# A minibinder against a bacterial peptidyl-prolyl cis-trans isomerase

The surface covered by the binder combined polar and hydrophobic strand residues, a short tryptophan-bearing helix and the neighboring loops. It belonged to a bacterial peptidyl-prolyl cis-trans isomerase, and the binder was a helical protein of 63 residues.

Target sequence: MKTATIETNKGIITLELYDDKTPKTVANFEKLAGEAYYDGLKFHRVIEDFMIQGGCPKGDGTGGPGYTFEDEFHPDLKHDGPGVLSMANAGPNTNGSQFFITHVETSWLDGKHSVFGRVTEGQDVVNAIQQGDEIKKVTVSS

Starting binder sequence: RNVIARHMIEALEEIEKGNYDKALEIMKEGVKENPALAEIYLSPQFSYMFPPEVIEKLRRYLQ

Predicted structure:
């Protein structure tokens, strides 16, 4: 099991990453975090009672790391409550760098967005994030 | 009683049944109840789950 921390201007979000069930997606997230890819990026899309979304280098939802990779769905991983970490995309097999964390259950996204982790501490920070808030640092550890 | 989830699920269920006009009406009602649904329905990240013709009709309605 791997752990991630997302340090924000509103506090720290601690997450478990499902590196056993979603190894490709977790490896991509870990690689980008290790390159400081997310440092200084913003939560560019925040929708009350839905989710917070970040990880776009352009800050407008159109950016990514210069590549895309396939969806990684697991039958045990669902958008079944708050604190689900999942990949944003623009349709099938278009995962890049952008991710979102849920405020609430978003089960209608199951099978459409790759769930790859969950919040273990700091859901209150997730819930306090507003559009334009900053990702200061993302760290992945074993 | 997540308003977003309820309207999304109901609209998608009508799409599955082929009831595009009914799905569009659910989507319009949802936007009235929570305007954030307009951004969700029209966002590239989520709009691909709906037929393009339904999304275009919603876009024109909201202009």
């Amino acid at each position: 099991m791997k752990t991630a921390t997302i340090e924000t201007n509103k506090g720290i979000i601690t997450l478990e990453l499902y590196d056993d069930k979603t190894p490709k997606t977790v490896a991509n997230f870990e690689k980008l975090a290790g390159e400081a890819y997310y440092d200084g990026l913003k939560f560019h899309r925040v929708i009350e009672d839905f989710m917070i979304q970040g990880g776009c280098p352009k800050g407008d939802g159109t950016g990514g790391p210069g590549y895309t990779f396939e969806d990684e769905f697991h039958p045990d991983l669902k958008h079944d409550g708050p604190g689900v970490l999942s990949m944003a995309n623009a349709g099938p097999n278009t995962n890049g760098s952008q991710f979102f964390i849920t405020h609430v259950e978003t089960s209608w996204l199951d099978g459409k967005h790759s769930v790859f982790g969950r919040v273990t501490e700091g859901q209150d920070v997730v819930n306090a994030i507003q559009q334009g808030d900053e990702i200061k640092k993302v760290t992945v550890s074993s | 009683r997540n308003v977003i989830a309820r309207h999304m699920i109901e609209a998608l269920e009508e799409i599955e049944k082929g009831n595009y006009d009914k799905a569009l009406e659910i989507m319009k009602e949802g936007v009235k109840e929570n305007p954030a649904l307009a951004e969700i329905y029209l966002s590239p990240q989520f709009s691909y789950m709906f037929p393009p013709e339904v999304i275009e009709k919603l876009r024109r309605y909201l202009q």

Initially, the binder's first helix laid Ile4, Ala5, Met8 and Ile9 against target Trp108. Its third helix covered target Ile47 and Phe50, and the following loop reached target Arg45, Leu109, Lys112 and His113.

All structures and changes in binding described here were predicted, not measured. Each trial was built on and compared with the best design so far, called the reference.

## 1. Gln45Asp

Against the target, Gln45Asp made for an essentially unchanged binder in the prediction. In the binder's loop, glutamine had hydrogen-bonded to target Arg45 and, through its backbone, to target His113. Aspartate instead formed a salt bridge with Arg45 and a hydrogen bond to target Gln53. The gains and losses may have canceled, and the replacement was not kept.

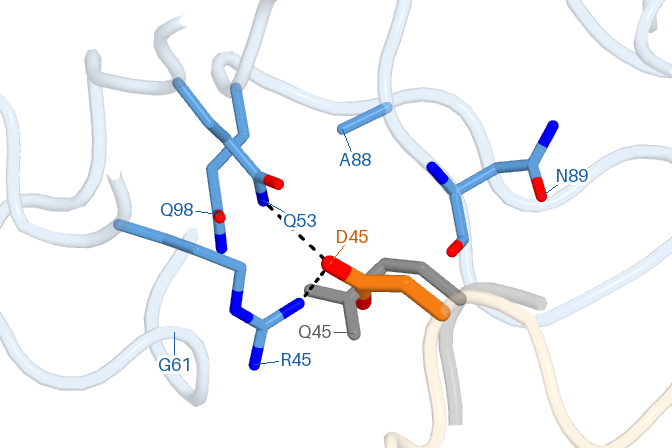
Gln45Asp near target Arg45, Gln53 and Asn89, with the old side chain gray, the new one orange and target residues blue. Here and below, any dashes link polar atoms that lie close in one sampled model; the text counts only contacts that most of the models share.

## 2. Ala5Asn

Ala5Asn appeared highly detrimental to predicted binding. Alanine in the first helix had rested on target Trp108, whereas the variant could not be placed reliably on the target. Asparagine is polar and a poor helix former, and either property may have unsettled this patch. Ala5 stayed.

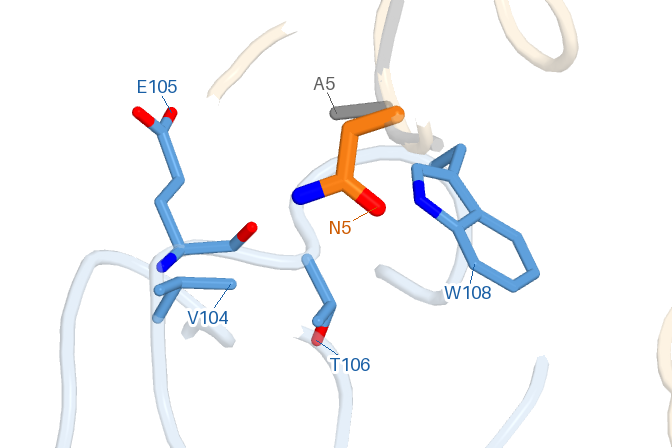
Ala5Asn, overlaid on the reference pose, near target Glu105 and Trp108.

## 3. Met8Leu

Modeling suggested that Met8Leu greatly loosened binding relative to the reference. Methionine, also in the first helix, had lain against target Trp108; with leucine, no dependable binding arrangement emerged. Both are hydrophobic, so the fit may have required methionine's flexible, unbranched shape. Met8 was retained.

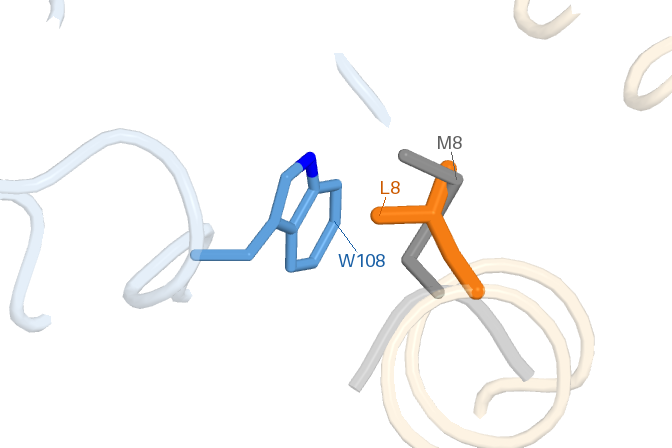
Met8Leu beside target Trp108.

## 4. Gln45Asn

In the presence of Gln45Asn, predicted binding appeared enhanced. Asparagine preserved glutamine's hydrogen bonds to target Arg45 and His113 and added others to target Gln53 and the backbone of target Asn89. Shortening the side chain by a methylene probably placed the amide better among these polar groups. This design became the reference.

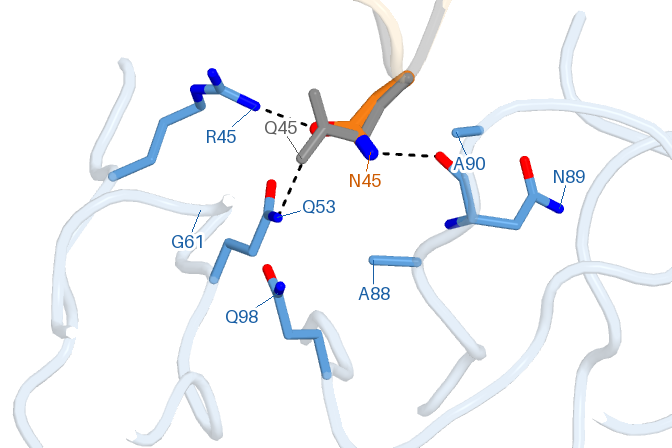
Gln45Asn among target Arg45, Gln53 and Asn89.

## 5. Ala5Asn

Ala5Asn on the new reference: a far worse binder, as computed. Where alanine had contacted target Trp108, asparagine again left the complex without a trustworthy structure. The improved loop apparently could not compensate for this change in the first helix, and the replacement was dropped.

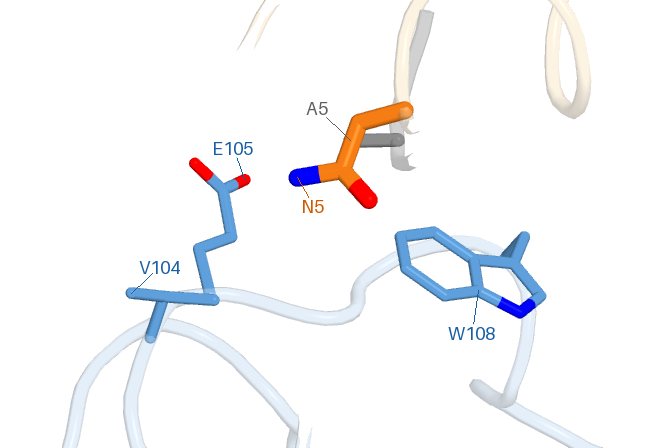
Ala5Asn, superimposed on the reference pose, beside target Val104, Glu105 and Trp108.

## 6. Tyr48Trp

With Tyr48Trp, modeled binding to the target got better. Tyrosine in the binder's loop had covered target Ala90, Gly91 and Pro92 and hydrogen-bonded to target Asn89. Tryptophan did the same, while exchanging a hydrogen bond to the backbone of target Lys112 for packing against that residue. Its broader ring may have spanned these target loops more fully.

Elsewhere, binder Asn2 moved its hydrogen bond from the backbone of target Asp49 to that of Glu105. Trp48 was carried forward.

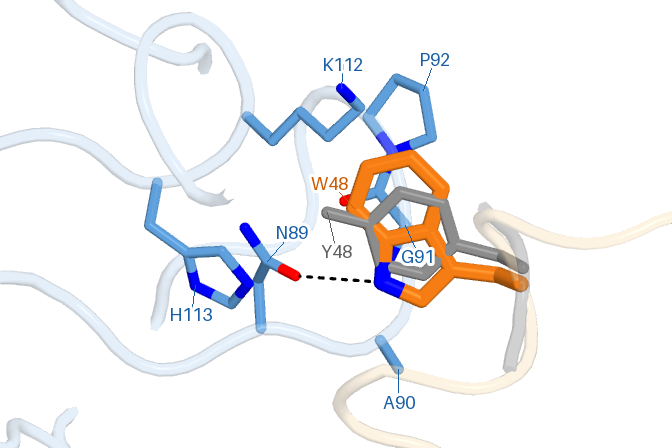
Tyr48Trp with target Asn89, Ala90, Gly91, Pro92 and Lys112.

## 7. Ala5Arg/Ala36Leu

Ala5Arg/Ala36Leu made for a worse predicted binder. Both alanines had only grazed the target. Arg5 lay against target Trp108 and formed a salt bridge with Glu105, while Leu36, in the third helix, met target Ile47 and Glu48.

Among other shifts, binder Ile4 gained contact with target Trp108, but binder Phe46 and Met49 lost it. The added bulk may have changed how the binder sat, although neither replacement could be blamed individually. Both were discarded.

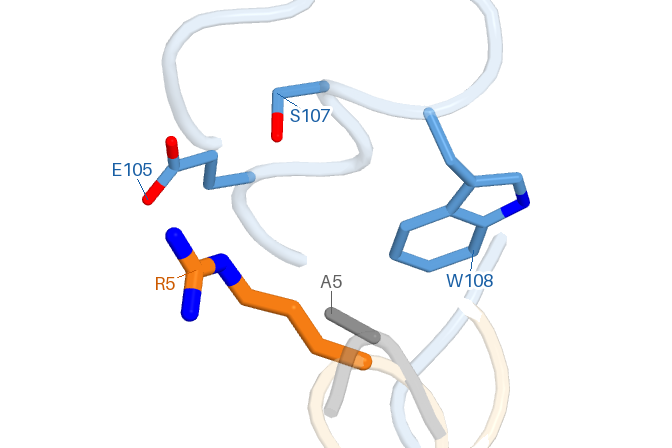
Ala5Arg near target Glu105, Ser107 and Trp108.

## 8. Ile9Leu/Met49Ser

Ile9Leu/Met49Ser appeared largely inconsequential for computed binding. In the first helix, Leu9 maintained isoleucine's contact with target Trp108. In the loop, methionine had touched target Trp108, Leu109 and Lys112, whereas Ser49 reached only Lys112, adding a hydrogen bond to it. Binder Ile4 and Ala5 settled onto Trp108 as binder Phe46 left it, so compensation was plausible. The reference stood.

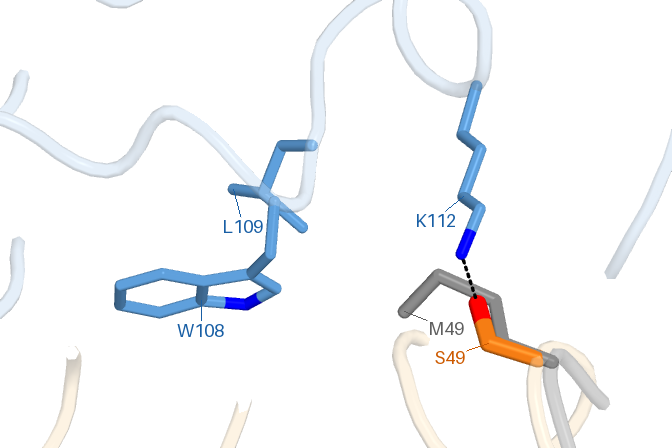
Met49Ser beside target Trp108, Leu109 and Lys112.

## 9. Met49Leu

The modeled complex suggested that Met49Leu tightened binding relative to the reference. Leucine retained methionine's contact with target Lys112 but not those with Trp108 and Leu109. Binder Phe46 also left Trp108, and binder Asn2 returned to the backbone of target Asp49. These contacts did not explain the gain, though a less flexible side chain may have cost less to immobilize. Leu49 joined the reference.

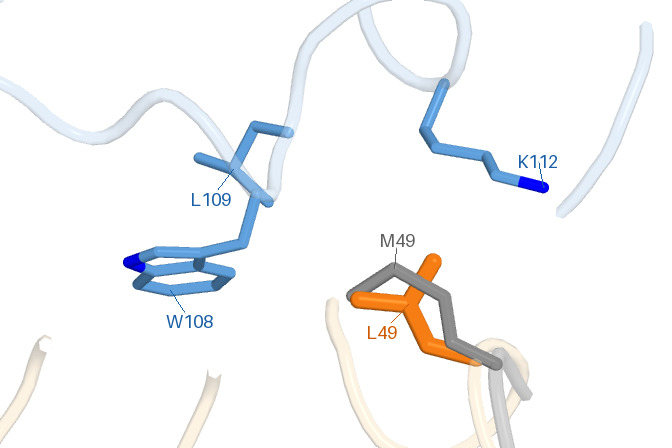
Met49Leu beside target Trp108, Leu109 and Lys112.

## 10. Ala5Asn

In the presence of Ala5Asn, predicted binding appeared sharply diminished. Alanine by then only brushed target Trp108, yet the variant still had no reliable placement. This hinted that the cost lay in asparagine itself, perhaps its effect on the helix, more than in any lost alanine contact. The reference was unchanged.

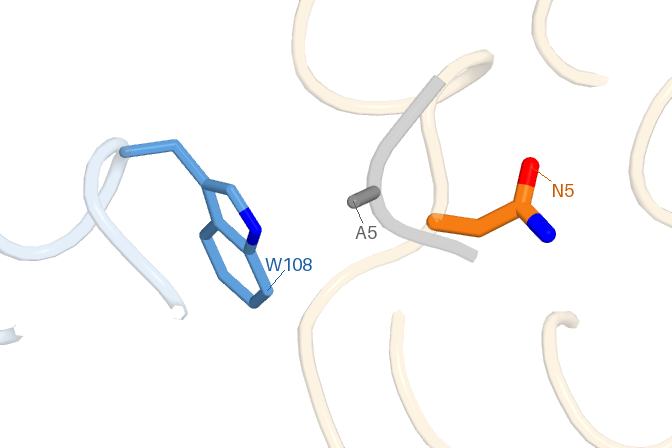
Ala5Asn, overlaid on the reference pose, next to target Trp108.

## 11. Ile40Pro/Pro44Asn

Ile40Pro/Pro44Asn: a far worse binder by prediction. Ile40 in the third helix had covered target Ile47 and Phe50, while Pro44 in the loop scarcely reached target Asn89 and Ala90. The variant yielded no credible complex. Proline at 40 could have disrupted both the helix and its hydrophobic contact, but losing proline at 44 could also have loosened the loop. Neither replacement was kept.

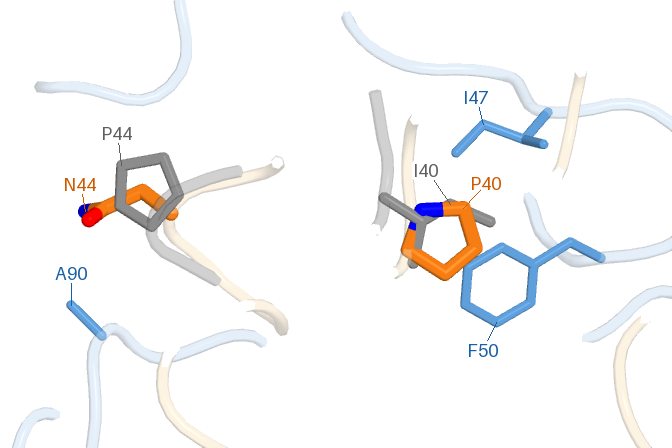
Ile40Pro/Pro44Asn with target Ile47, Phe50 and Ala90.

## 12. Pro44Tyr

As for Pro44Tyr, modeled binding stayed about where it was. Proline had made only glancing contact, whereas tyrosine leaned on target Thr62 and Ala90, and binder Asn45 gained a hydrogen bond to the backbone of target Gly61. However, binder Glu39 and Ser43 lost their polar links to target Arg45, and Asn45 lost its backbone bond to target His113. The trade seemed even, and Pro44 stayed.

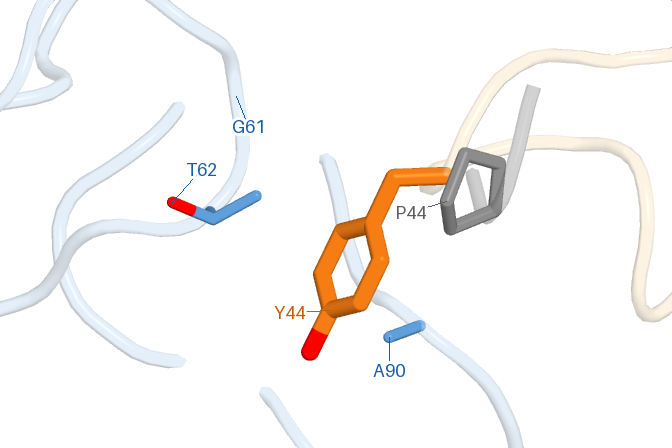
Pro44Tyr near target Gly61, Thr62 and Ala90.

## 13. Asn45His

Asn45His made for a worse binder in the model. Histidine still hydrogen-bonded to target Arg45 and Gln53, and it added a bond to the backbone of target Gly61 and packing against Gly61, Asn89 and Ala90. It gave up asparagine's bonds to target His113 and the Asn89 backbone. The ring may have been too bulky for the loop to seat as before. Asn45 remained in the reference.

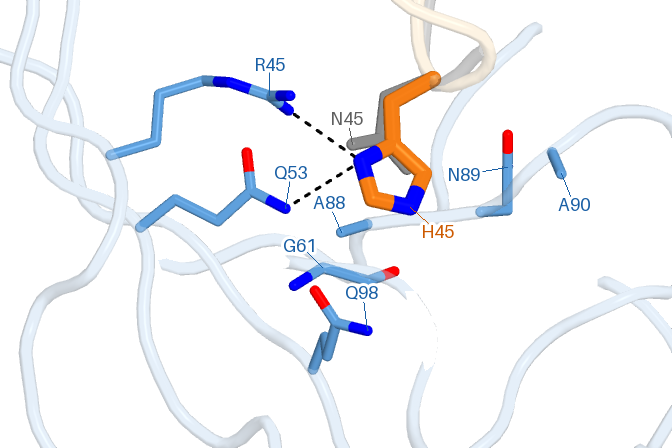
Asn45His among target Arg45, Gln53, Gly61 and Asn89.

## 14. Ile9Phe/Phe46Leu

Ile9Phe/Phe46Leu appeared severely detrimental to predicted binding. Phe9 kept the first helix's contact with target Trp108 and also reached Ser107. In the loop, Phe46 had nestled against target Phe50, Leu109 and His113, but leucine met only Phe50. Binder Ser43 and Asn45 lost their hydrogen bonds to target Arg45, and the backbone bond to His113 disappeared too.

The ring at 46 may therefore have anchored the loop, although a penalty from Phe9 could not be excluded. The pair was dropped.

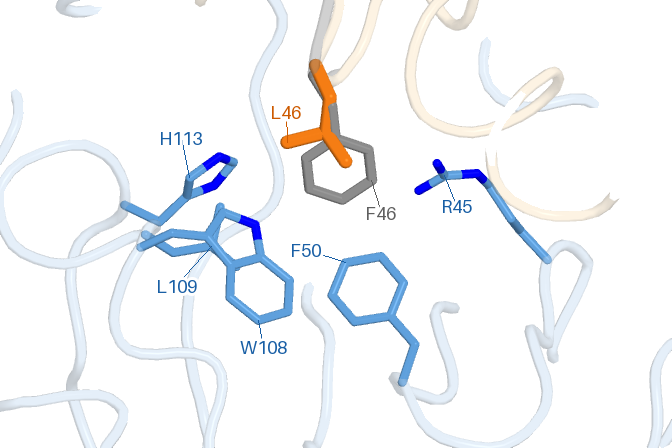
Phe46Leu with target Arg45, Phe50, Leu109 and His113.

## 15. Trp48Gln

Modeling suggested that Trp48Gln loosened binding greatly. Tryptophan had hydrogen-bonded to target Asn89 and lain across Ala90, Gly91, Pro92 and Lys112; with glutamine, the binder's position became uncertain. Glutamine can also donate a hydrogen bond, so the missing feature was probably the aromatic face shared by tyrosine and tryptophan. Trp48 was retained.

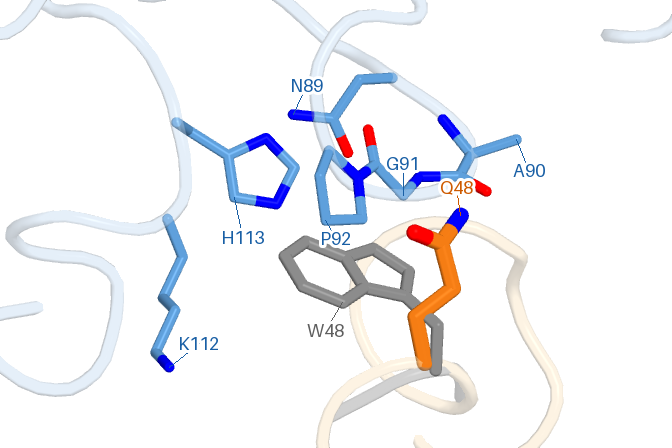
Trp48Gln, superimposed on the reference pose, near target Asn89, Pro92 and Lys112.

## 16. Arg1Met/Asn45Ser

In the presence of Arg1Met/Asn45Ser, computed binding appeared enhanced. At the binder's N-terminus, arginine had formed a salt bridge with target Glu105, whereas methionine found no lasting partner. Ser45 preserved the hydrogen bonds to target Arg45, Gln53 and His113 but lost that to the Asn89 backbone.

New packing arose between binder Ile4 and target Asp49, binder Phe46 and target Met51, and binder Trp48 and target Asn89, while binder Glu39 lost its salt bridge to target Arg45. The smaller serine may have let the loop settle closer, but neither replacement was tested alone. Both entered the reference.

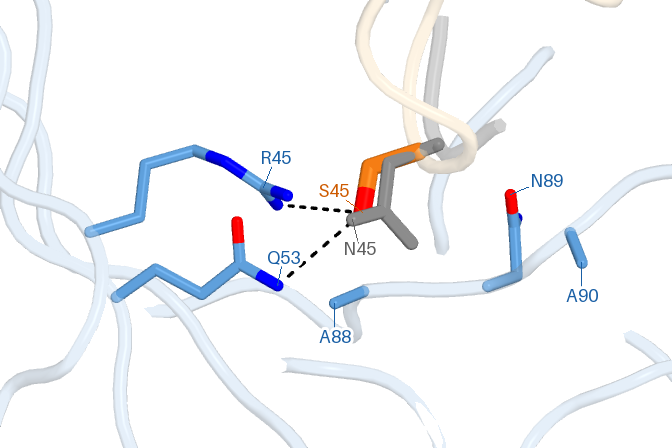
Asn45Ser among target Arg45, Gln53 and Asn89.

## 17. Met8Trp

Met8Trp: a far worse predicted binder. Methionine had contacted target Trp108, and tryptophan extended to Phe50 and Leu109 as well. Although binder Glu39 regained its salt bridge, binder Ser43 lost its hydrogen bond to target Arg45, and binder Ile4 and Phe46 parted from target Asp49 and Met51, respectively. The large ring may have wedged the binder out of its close fit. Met8 stayed.

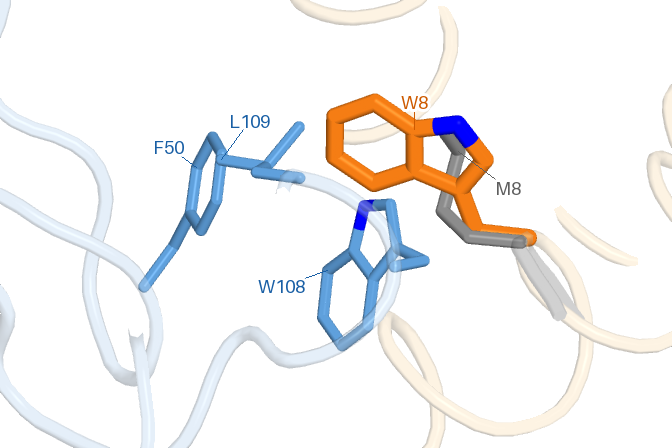
Met8Trp beside target Phe50, Trp108 and Leu109.

## The final design

The best design came from trial 16. It carried Arg1Met/Gln45Ser/Tyr48Trp/Met49Leu, had a confidently modeled interface and was predicted to bind far better than the starting design.

Final binder sequence: MNVIARHMIEALEEIEKGNYDKALEIMKEGVKENPALAEIYLSPSFSWLFPPEVIEKLRRYLQ

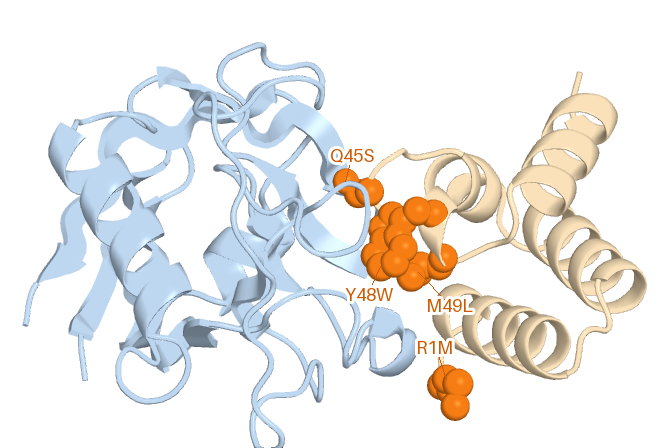
The whole final complex, with the target pale blue, the binder pale orange and side chains that differ from the start as orange spheres.

## What the target wanted from a binder

The predictions favored a binder loop combining compact polar residues with aromatic anchors. Ser43 and a small, neutral side chain at 45 engaged target Arg45, with position 45 also reaching target Gln53 and His113. Asparagine was favored there, as was serine alongside Arg1Met; aspartate brought no gain over glutamine, and histidine fell behind asparagine. Binder Phe46 sat against target Phe50, Met51, Leu109 and His113. Position 48 favored a broad aromatic ring, tryptophan over tyrosine, and position 49 favored leucine over methionine.

On the binder's helices, the predictions favored retaining Ala5, Met8 and an aliphatic residue at 9 beside target Trp108, with Ile40 over target Ile47 and Phe50. They strongly disfavored asparagine at 5, leucine or tryptophan at 8, and glutamine at 48. Ala5Arg/Ala36Leu, Ile40Pro/Pro44Asn and Ile9Phe/Phe46Leu were disfavored as pairs. Larger side chains often added local contacts without improving predicted binding, particularly when the loop's hydrogen bonds to target Arg45 or His113 were lost in exchange.